The target is a DUF3168 domain-containing protein from Priestia, possibly a single domain of it: MSIYSVVMSTLKPLGIPTFPITKRGNHETYITFFLYDDTAAFIADDKEQKTAYYVQVDVWTKDALVFTELYEKVRQTLIGAGFGRGRPSPDLYEEDTQIYHKGLRFYYVLKQ

The starting design is a 92-residue minibinder: MKKKGGLKMKLTINIEAESKEAITAEDVEAIDKFAENVKKAVIEALKKAGFENISAKVKIHMEPIKDPNKKKPPHEGGGAIIKFKFEFEEKD

Modelled complex:
């Protein structure tokens, strides 16, 4: 099971169109994600080899009224599924496409 | 005692695939199945060749397809390059 499947399955209950890398179609609200750093392999105390994945999840919406509530819900969902919290990014507004955007950074550990 | 902690063989296979359209949840499932099937097939081929105790790892990494006329892949739509890295080792 890849990190991409983990993110997709974790976010599926939110009912928001979610895509690795780039979106398909026109959406008022959607999520994209990508790996923003190299993975780190390590051996845990139980001698299991594990890999840490560094994931950026971007929340996009044209609806300013729900923007903050939306990305906090996304954050809570990922944390609840065992993602560790990374550094937050600032809130952004894309004037060219008139869309609000928030990047959220996490890490997730998978057994090799 | 004959062997202790040594490596006998290491095999690396890199595969690149291209999707010209954005990747869906169904595509991610298919990509995972492909990677698992390739991993199993290579392990089977290595066993037929006389290697034993095969450890296998797979890493999947997706990148945007670069369009010289575009700058923002997550925002603009389009496809991805899917990179698979398989590593196989004979373990004791």
């Amino acid at each position: 099971m890849s990190i991409y499947s983990v993110v997709m399955s974790t976010l599926k209950p939110l009912g928001i169109p979610t895509f690795p890398i780039t979106k398909r179609g026109n959406h008022e609200t959607y999520i994209t994600f990508f790996l923003y750093d190299d993975t780190a392999a390590f051996i845990a105390d139980d001698k299991e080899q594990k890999t840490a994945y560094y994931v950026q999840v971007d929340v996009w919406t044209k609806d300013a009224l729900v923007f903050t509530e939306l990305y906090e819900k996304v954050r809570q969902t990922l944390i609840g599924a065992g993602f560790g919290r990374g550094r937050p990014s600032p809130d952004l507004y894309e004037e060219d496409t008139q869309i609000y955007h928030k990047g959220l950074r996490f890490y997730y550990v998978l057994k090799q | 005692m004959k062997k202790k902690g040594g490596l006998k063989m290491k095999l690396t296979i890199n595969i690149e695939a291209e999707s010209k359209e954005a990747i869906t949840a169904e595509d991610v499932e298919a990509i995972d199945k492909f990677a698992e099937n390739v991993k199993k097939a290579v392990i089977e081929a290595l066993k037929k060749a006389g290697f034993e105790n095969i450890s296998a790892k797979v890493k999947i990494h997706m990148e945007p397809i670069k369009d010289p006329n575009k700058k923002k892949p997550p925002h603009e739509g389009g496809g991805a390059i899917i990179k698979f890295k398989f590593e196989f080792e004979e373990k004791d």

The site takes in a target helix bearing Y4 and S5, strand residues including F19 and P20, and the loop from I21 to R24. The binder meets it with loops, its first helix and its second strand. All structures and binding outcomes here are predictions, with no measured affinities behind them. Each variant is compared with the template, the best design so far.

What does K57->H do on the binder's second strand, where lysine hydrogen-bonds to target Q49? The prediction comes out level, and the template stays. Histidine rests against target Q112 instead, apparently trading one modest contact for another.

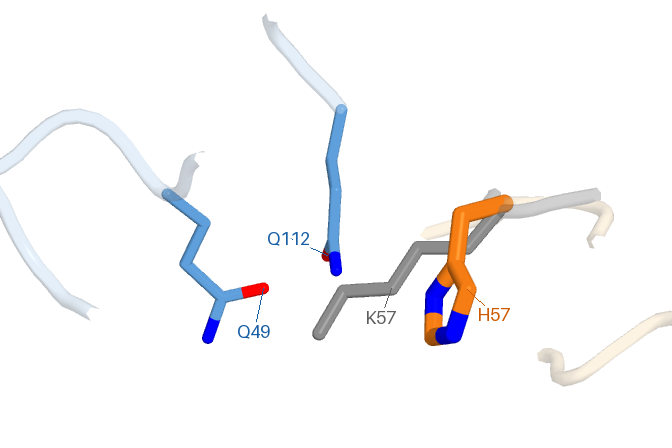
Binder K57->H beside target Q49 and Q112, with the old side chain gray, the new one orange and target residues blue. Throughout, dashed lines are the polar contacts of just the one model drawn; the discussion ignores those that don't recur across predictions.

How about T24->I, at a binder loop threonine that only grazes target M8 and R24? This variant comes out ahead in the prediction and becomes the template. Isoleucine lies against target F19 and R24, though binder K59 loses a hydrogen bond to target T39. A larger nonpolar group probably suits the aromatic ring and the arginine's hydrocarbon stem.

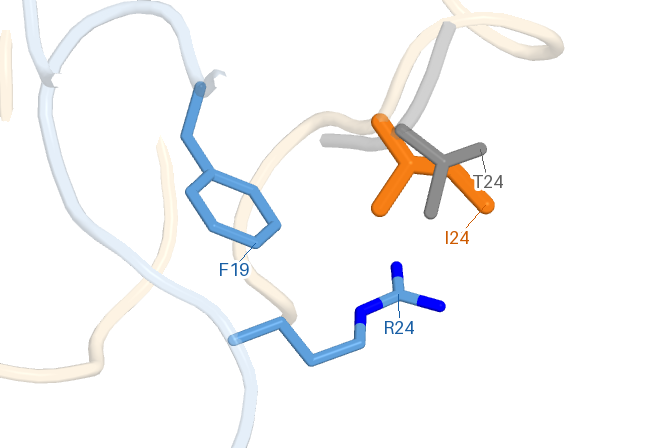
Binder T24->I with target F19 and R24.

What happens with A25->V and M62->L together? The helix alanine brushes target M8, while the strand methionine contacts target Y4, P20 and I21 and makes a backbone hydrogen bond to Y4. The pair comes out behind in the prediction. Leucine keeps methionine's contacts, and valine reaches target P20. Binder E21 and A22 lose their links to target R24, which binder E26 now engages, so the extra bulk may displace the loop.

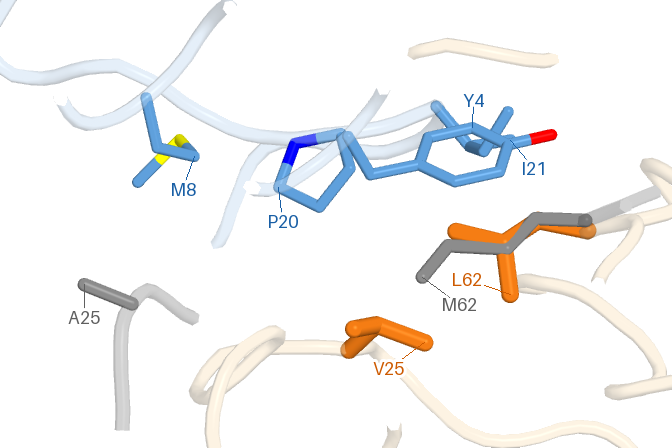
Binder A25->V and M62->L with target Y4, M8, P20 and I21.

And if M62->L comes with K39->R, at a helix lysine with no lasting target contact? Predicted binding is about unchanged, so neither is kept. Arginine also stays clear of the target, and leucine again preserves methionine's contacts. This points to A25->V as the likelier cause of the previous setback.

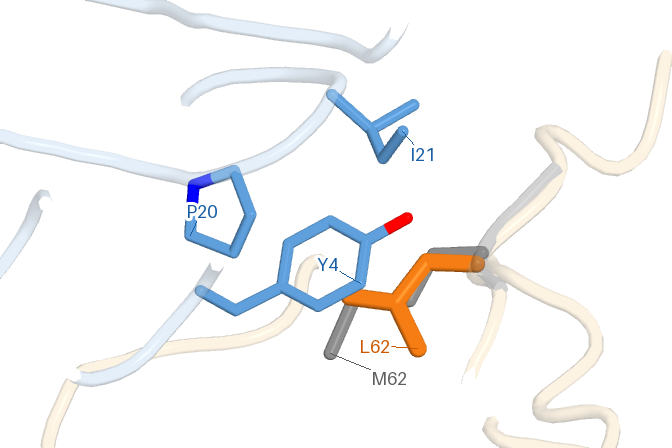
Binder M62->L with target Y4, P20 and I21.

What of S55->T and I60->E on the second strand, where serine has no steady partner and isoleucine leans on target Y4? The variant ties with the template, which stays. Threonine skims target Q49, and glutamate lies against target S2. Tolerance of a charge suggests that position 60 is partly exposed.

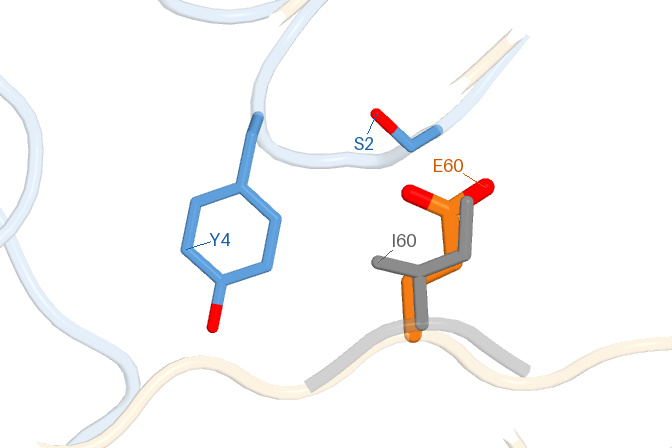
Binder I60->E with target S2 and Y4.

Where do A22->G and K59->F lead? The loop alanine touches target R24 and hydrogen-bonds to it through the backbone, while the strand lysine contacts target F42 and bonds to the backbone of target A40. In the prediction the pair comes out ahead, and both mutations enter the template. Glycine keeps the backbone bond, and phenylalanine only brushes target Q112. The backbones of binder P74, H75 and E76 gain hydrogen bonds to target T22. Removing a methyl group may let that second loop settle closer, though neither mutation is tested alone.

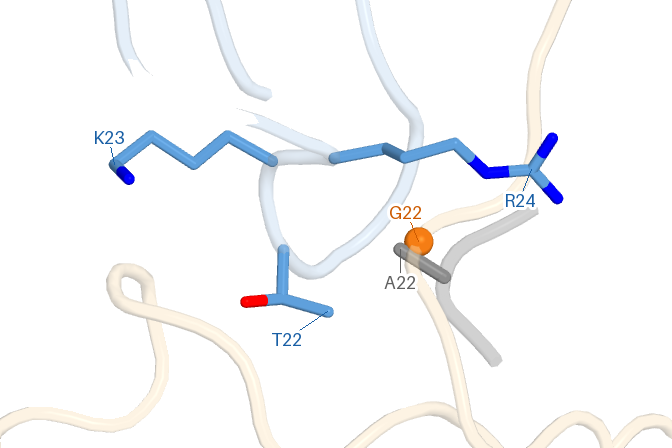
Binder A22->G with target T22, K23 and R24.

How does V28->F fare, at a helix valine that sits against target Y4 and S5? It falls far behind in the prediction, and no reliable bound arrangement emerges. The ring is probably too large for the space between the two helices.

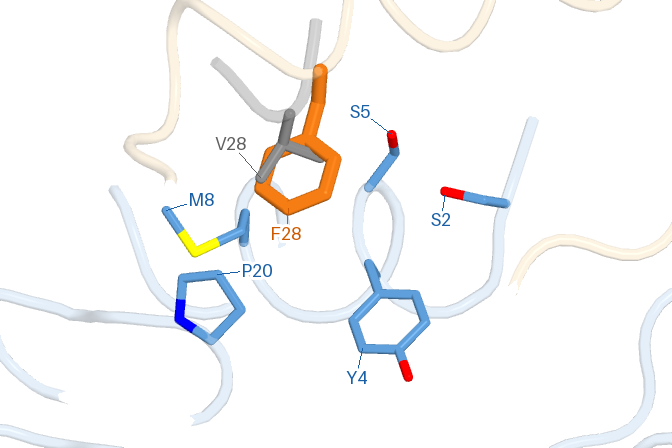
Binder V28->F with target S2, Y4, S5, M8 and P20.

What about G77->A, at a loop glycine whose backbone hydrogen-bonds to target T22? The prediction hardly moves, and glycine stays. Alanine retains the bond and binder G78 adds another, without evident benefit. A backbone contact can survive a small side chain.

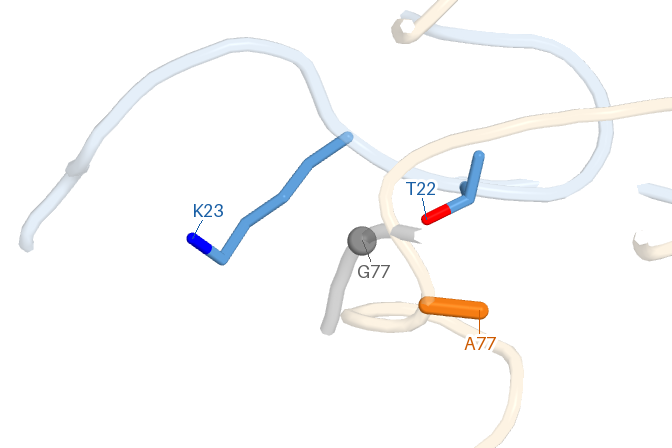
Binder G77->A with target T22 and K23.

Does I24->L matter, given isoleucine's place against target F19 and R24? Leucine comes out behind in the prediction. It touches the same residues, so the contacts do not explain the loss. Isoleucine branches nearer the backbone and may fit or steady the loop better.

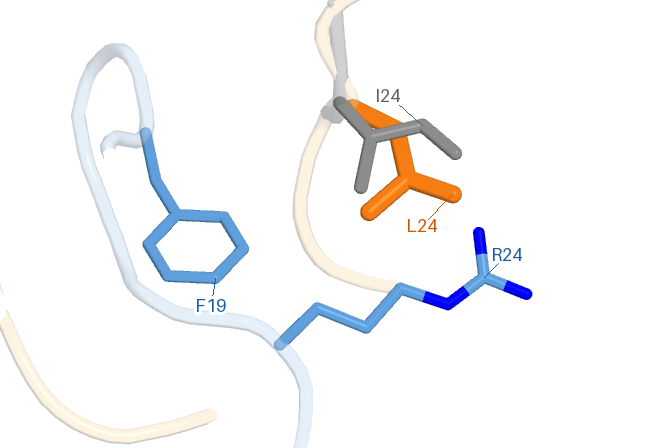
Binder I24->L with target F19 and R24.

What follows from G22->D with K57->Q, where the glycine backbone bonds to target R24 and the lysine to target Q49? The prediction puts this variant far behind, with no dependable placement on the target. Since position 57 tolerated histidine, aspartate is the stronger suspect. Despite the arginine's opposite charge, it may crowd or reshape the loop.

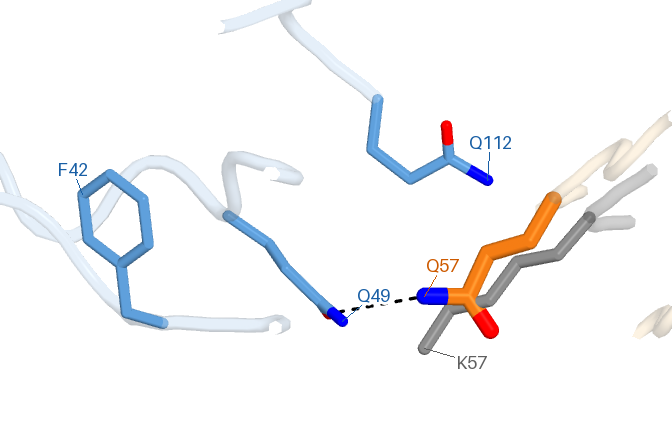
Binder K57->Q with target F42, Q49 and Q112.

And G22->L with M62->I, changing that same glycine and the methionine on target Y4, P20 and I21? This pair comes out far behind in the prediction. Leucine contacts target T22, K23 and R24, but isoleucine misses target P20. Binder H75 also leaves target Y30, and binder A80 leaves target I21. Leucine may push the second loop aside, while isoleucine may fill its spot poorly; their effects cannot be separated.

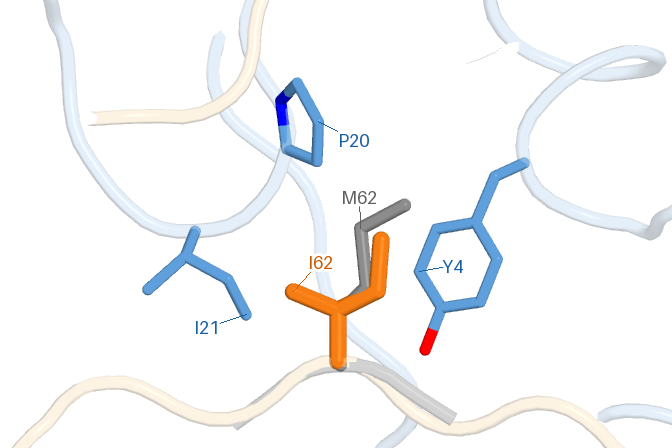
Binder M62->I with target Y4, P20 and I21.

What comes of I23->L and K66->P, two loop mutations at an isoleucine touching target P20 and a lysine with no steady contact? Together they come out ahead in the prediction and are carried forward. Leucine stays on P20, proline remains off the target, and the backbone of binder G78 gains a bond to target T22. Leucine may fit better, or proline may stiffen its loop.

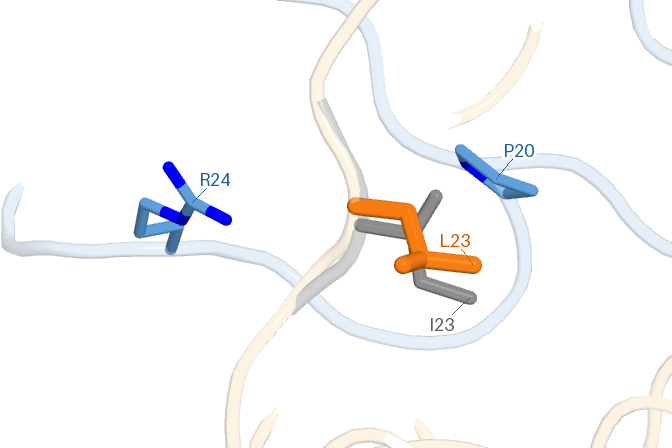
Binder I23->L with target P20 and R24.

How does G77->A behave in this template, where the glycine backbone still bonds to target T22? The two come out even in the prediction, and the template is retained. The bond persists, and the methyl group appears to add nothing.

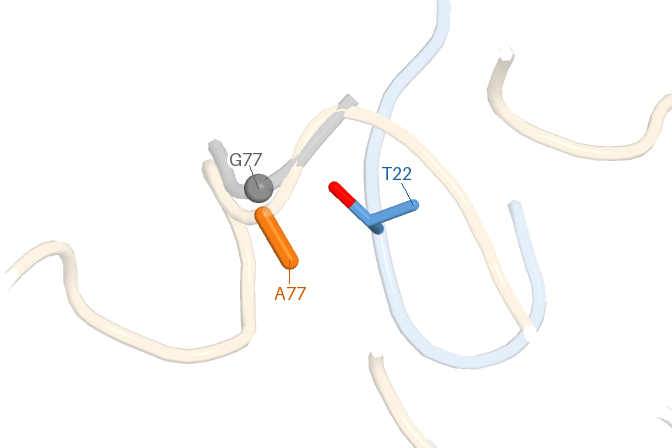
Binder G77->A with target T22.

What does H61->N bring, at a strand histidine resting on target L35? Predicted binding stays about the same, so histidine remains. Asparagine hydrogen-bonds to target Y4 instead, perhaps offsetting the lost packing.

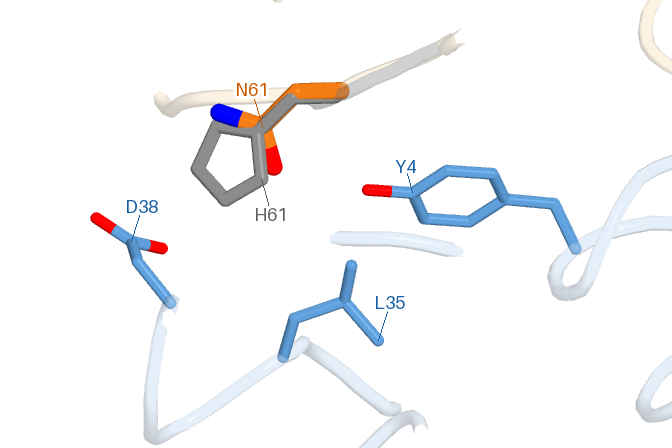
Binder H61->N with target Y4, L35 and D38.

What if G22->A and L23->I restore the starting residues, replacing a glycine bonded to target R24 and a leucine on target P20? The variant comes out behind in the prediction. Both contacts survive and alanine touches R24, but binder E21 stops packing against it, and binder P74 and H75 lose their bonds to target T22. This fits the idea that glycine leaves room for the second loop, although isoleucine may share responsibility.

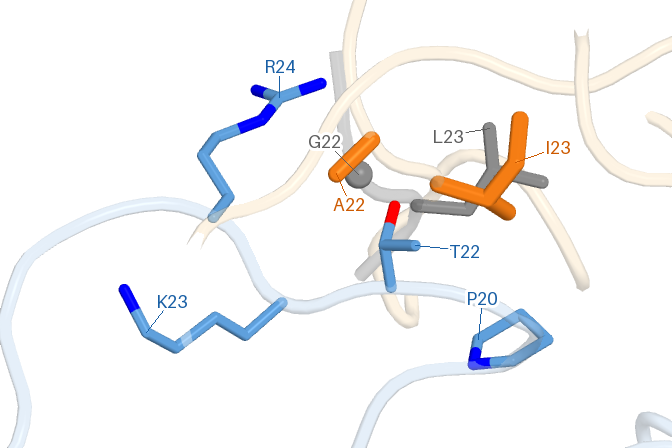
Binder G22->A and L23->I with target P20, T22, K23 and R24.

How do E63->V and G78->Q compare, when the strand glutamate grazes target I21 and the loop glycine's backbone bonds to target T22? They draw level in the prediction and are not kept. Both new residues touch those partners only lightly. Binder H75 and G77 lose their bonds to T22 while binder G79 gains one, suggesting that the loop can hold it in several ways.

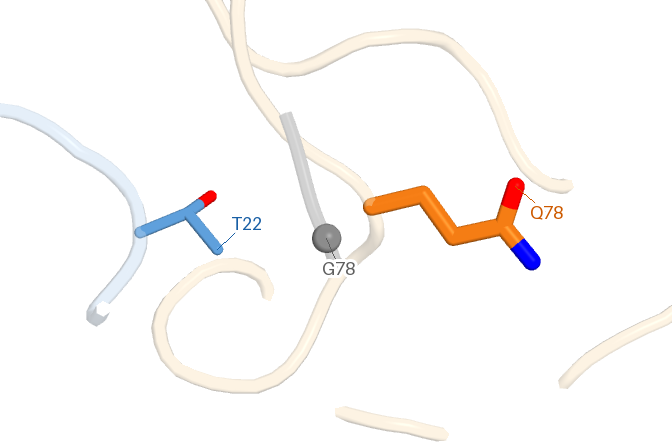
Binder G78->Q with target T22.

The best design comes out far ahead of the start in the prediction, with a confidently modelled interface. It carries A22->G, I23->L, T24->I, K59->F and K66->P: MKKKGGLKMKLTINIEAESKEGLIAEDVEAIDKFAENVKKAVIEALKKAGFENISAKVFIHMEPIPDPNKKKPPHEGGGAIIKFKFEFEEKD

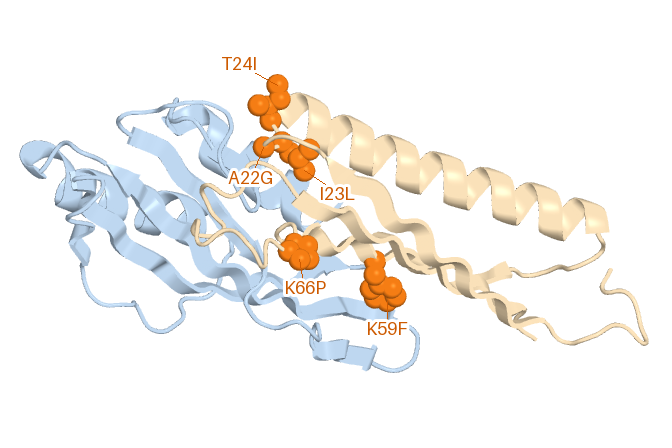
The final complex, with the target pale blue, the binder pale orange and side chains that differ from the start as orange spheres.

The predictions favor a closely fitted nonpolar core: binder I24 on target F19 and R24, leucine at binder 23 on target P20, a compact valine at binder 28 against the target helix, and methionine or leucine at binder 62 across target Y4, P20 and I21. Around it, the acidic binder residues E21 and D27 pair with target R24, and binder D32 hydrogen-bonds to target S2 and S5, though none of these three is varied. Glycine at binder 22 accompanies backbone bonds from the binder's 74 to 78 loop to target T22, with binder H75 resting on target Y30 and W60.

Binder positions 57, 60, 61 and 77 appear more forgiving. The predictions argue against an aromatic ring at binder 28 and leucine at 24 and, less certainly because the mutations come in pairs, against a side chain at 22, extra bulk at 25 and isoleucine at 62.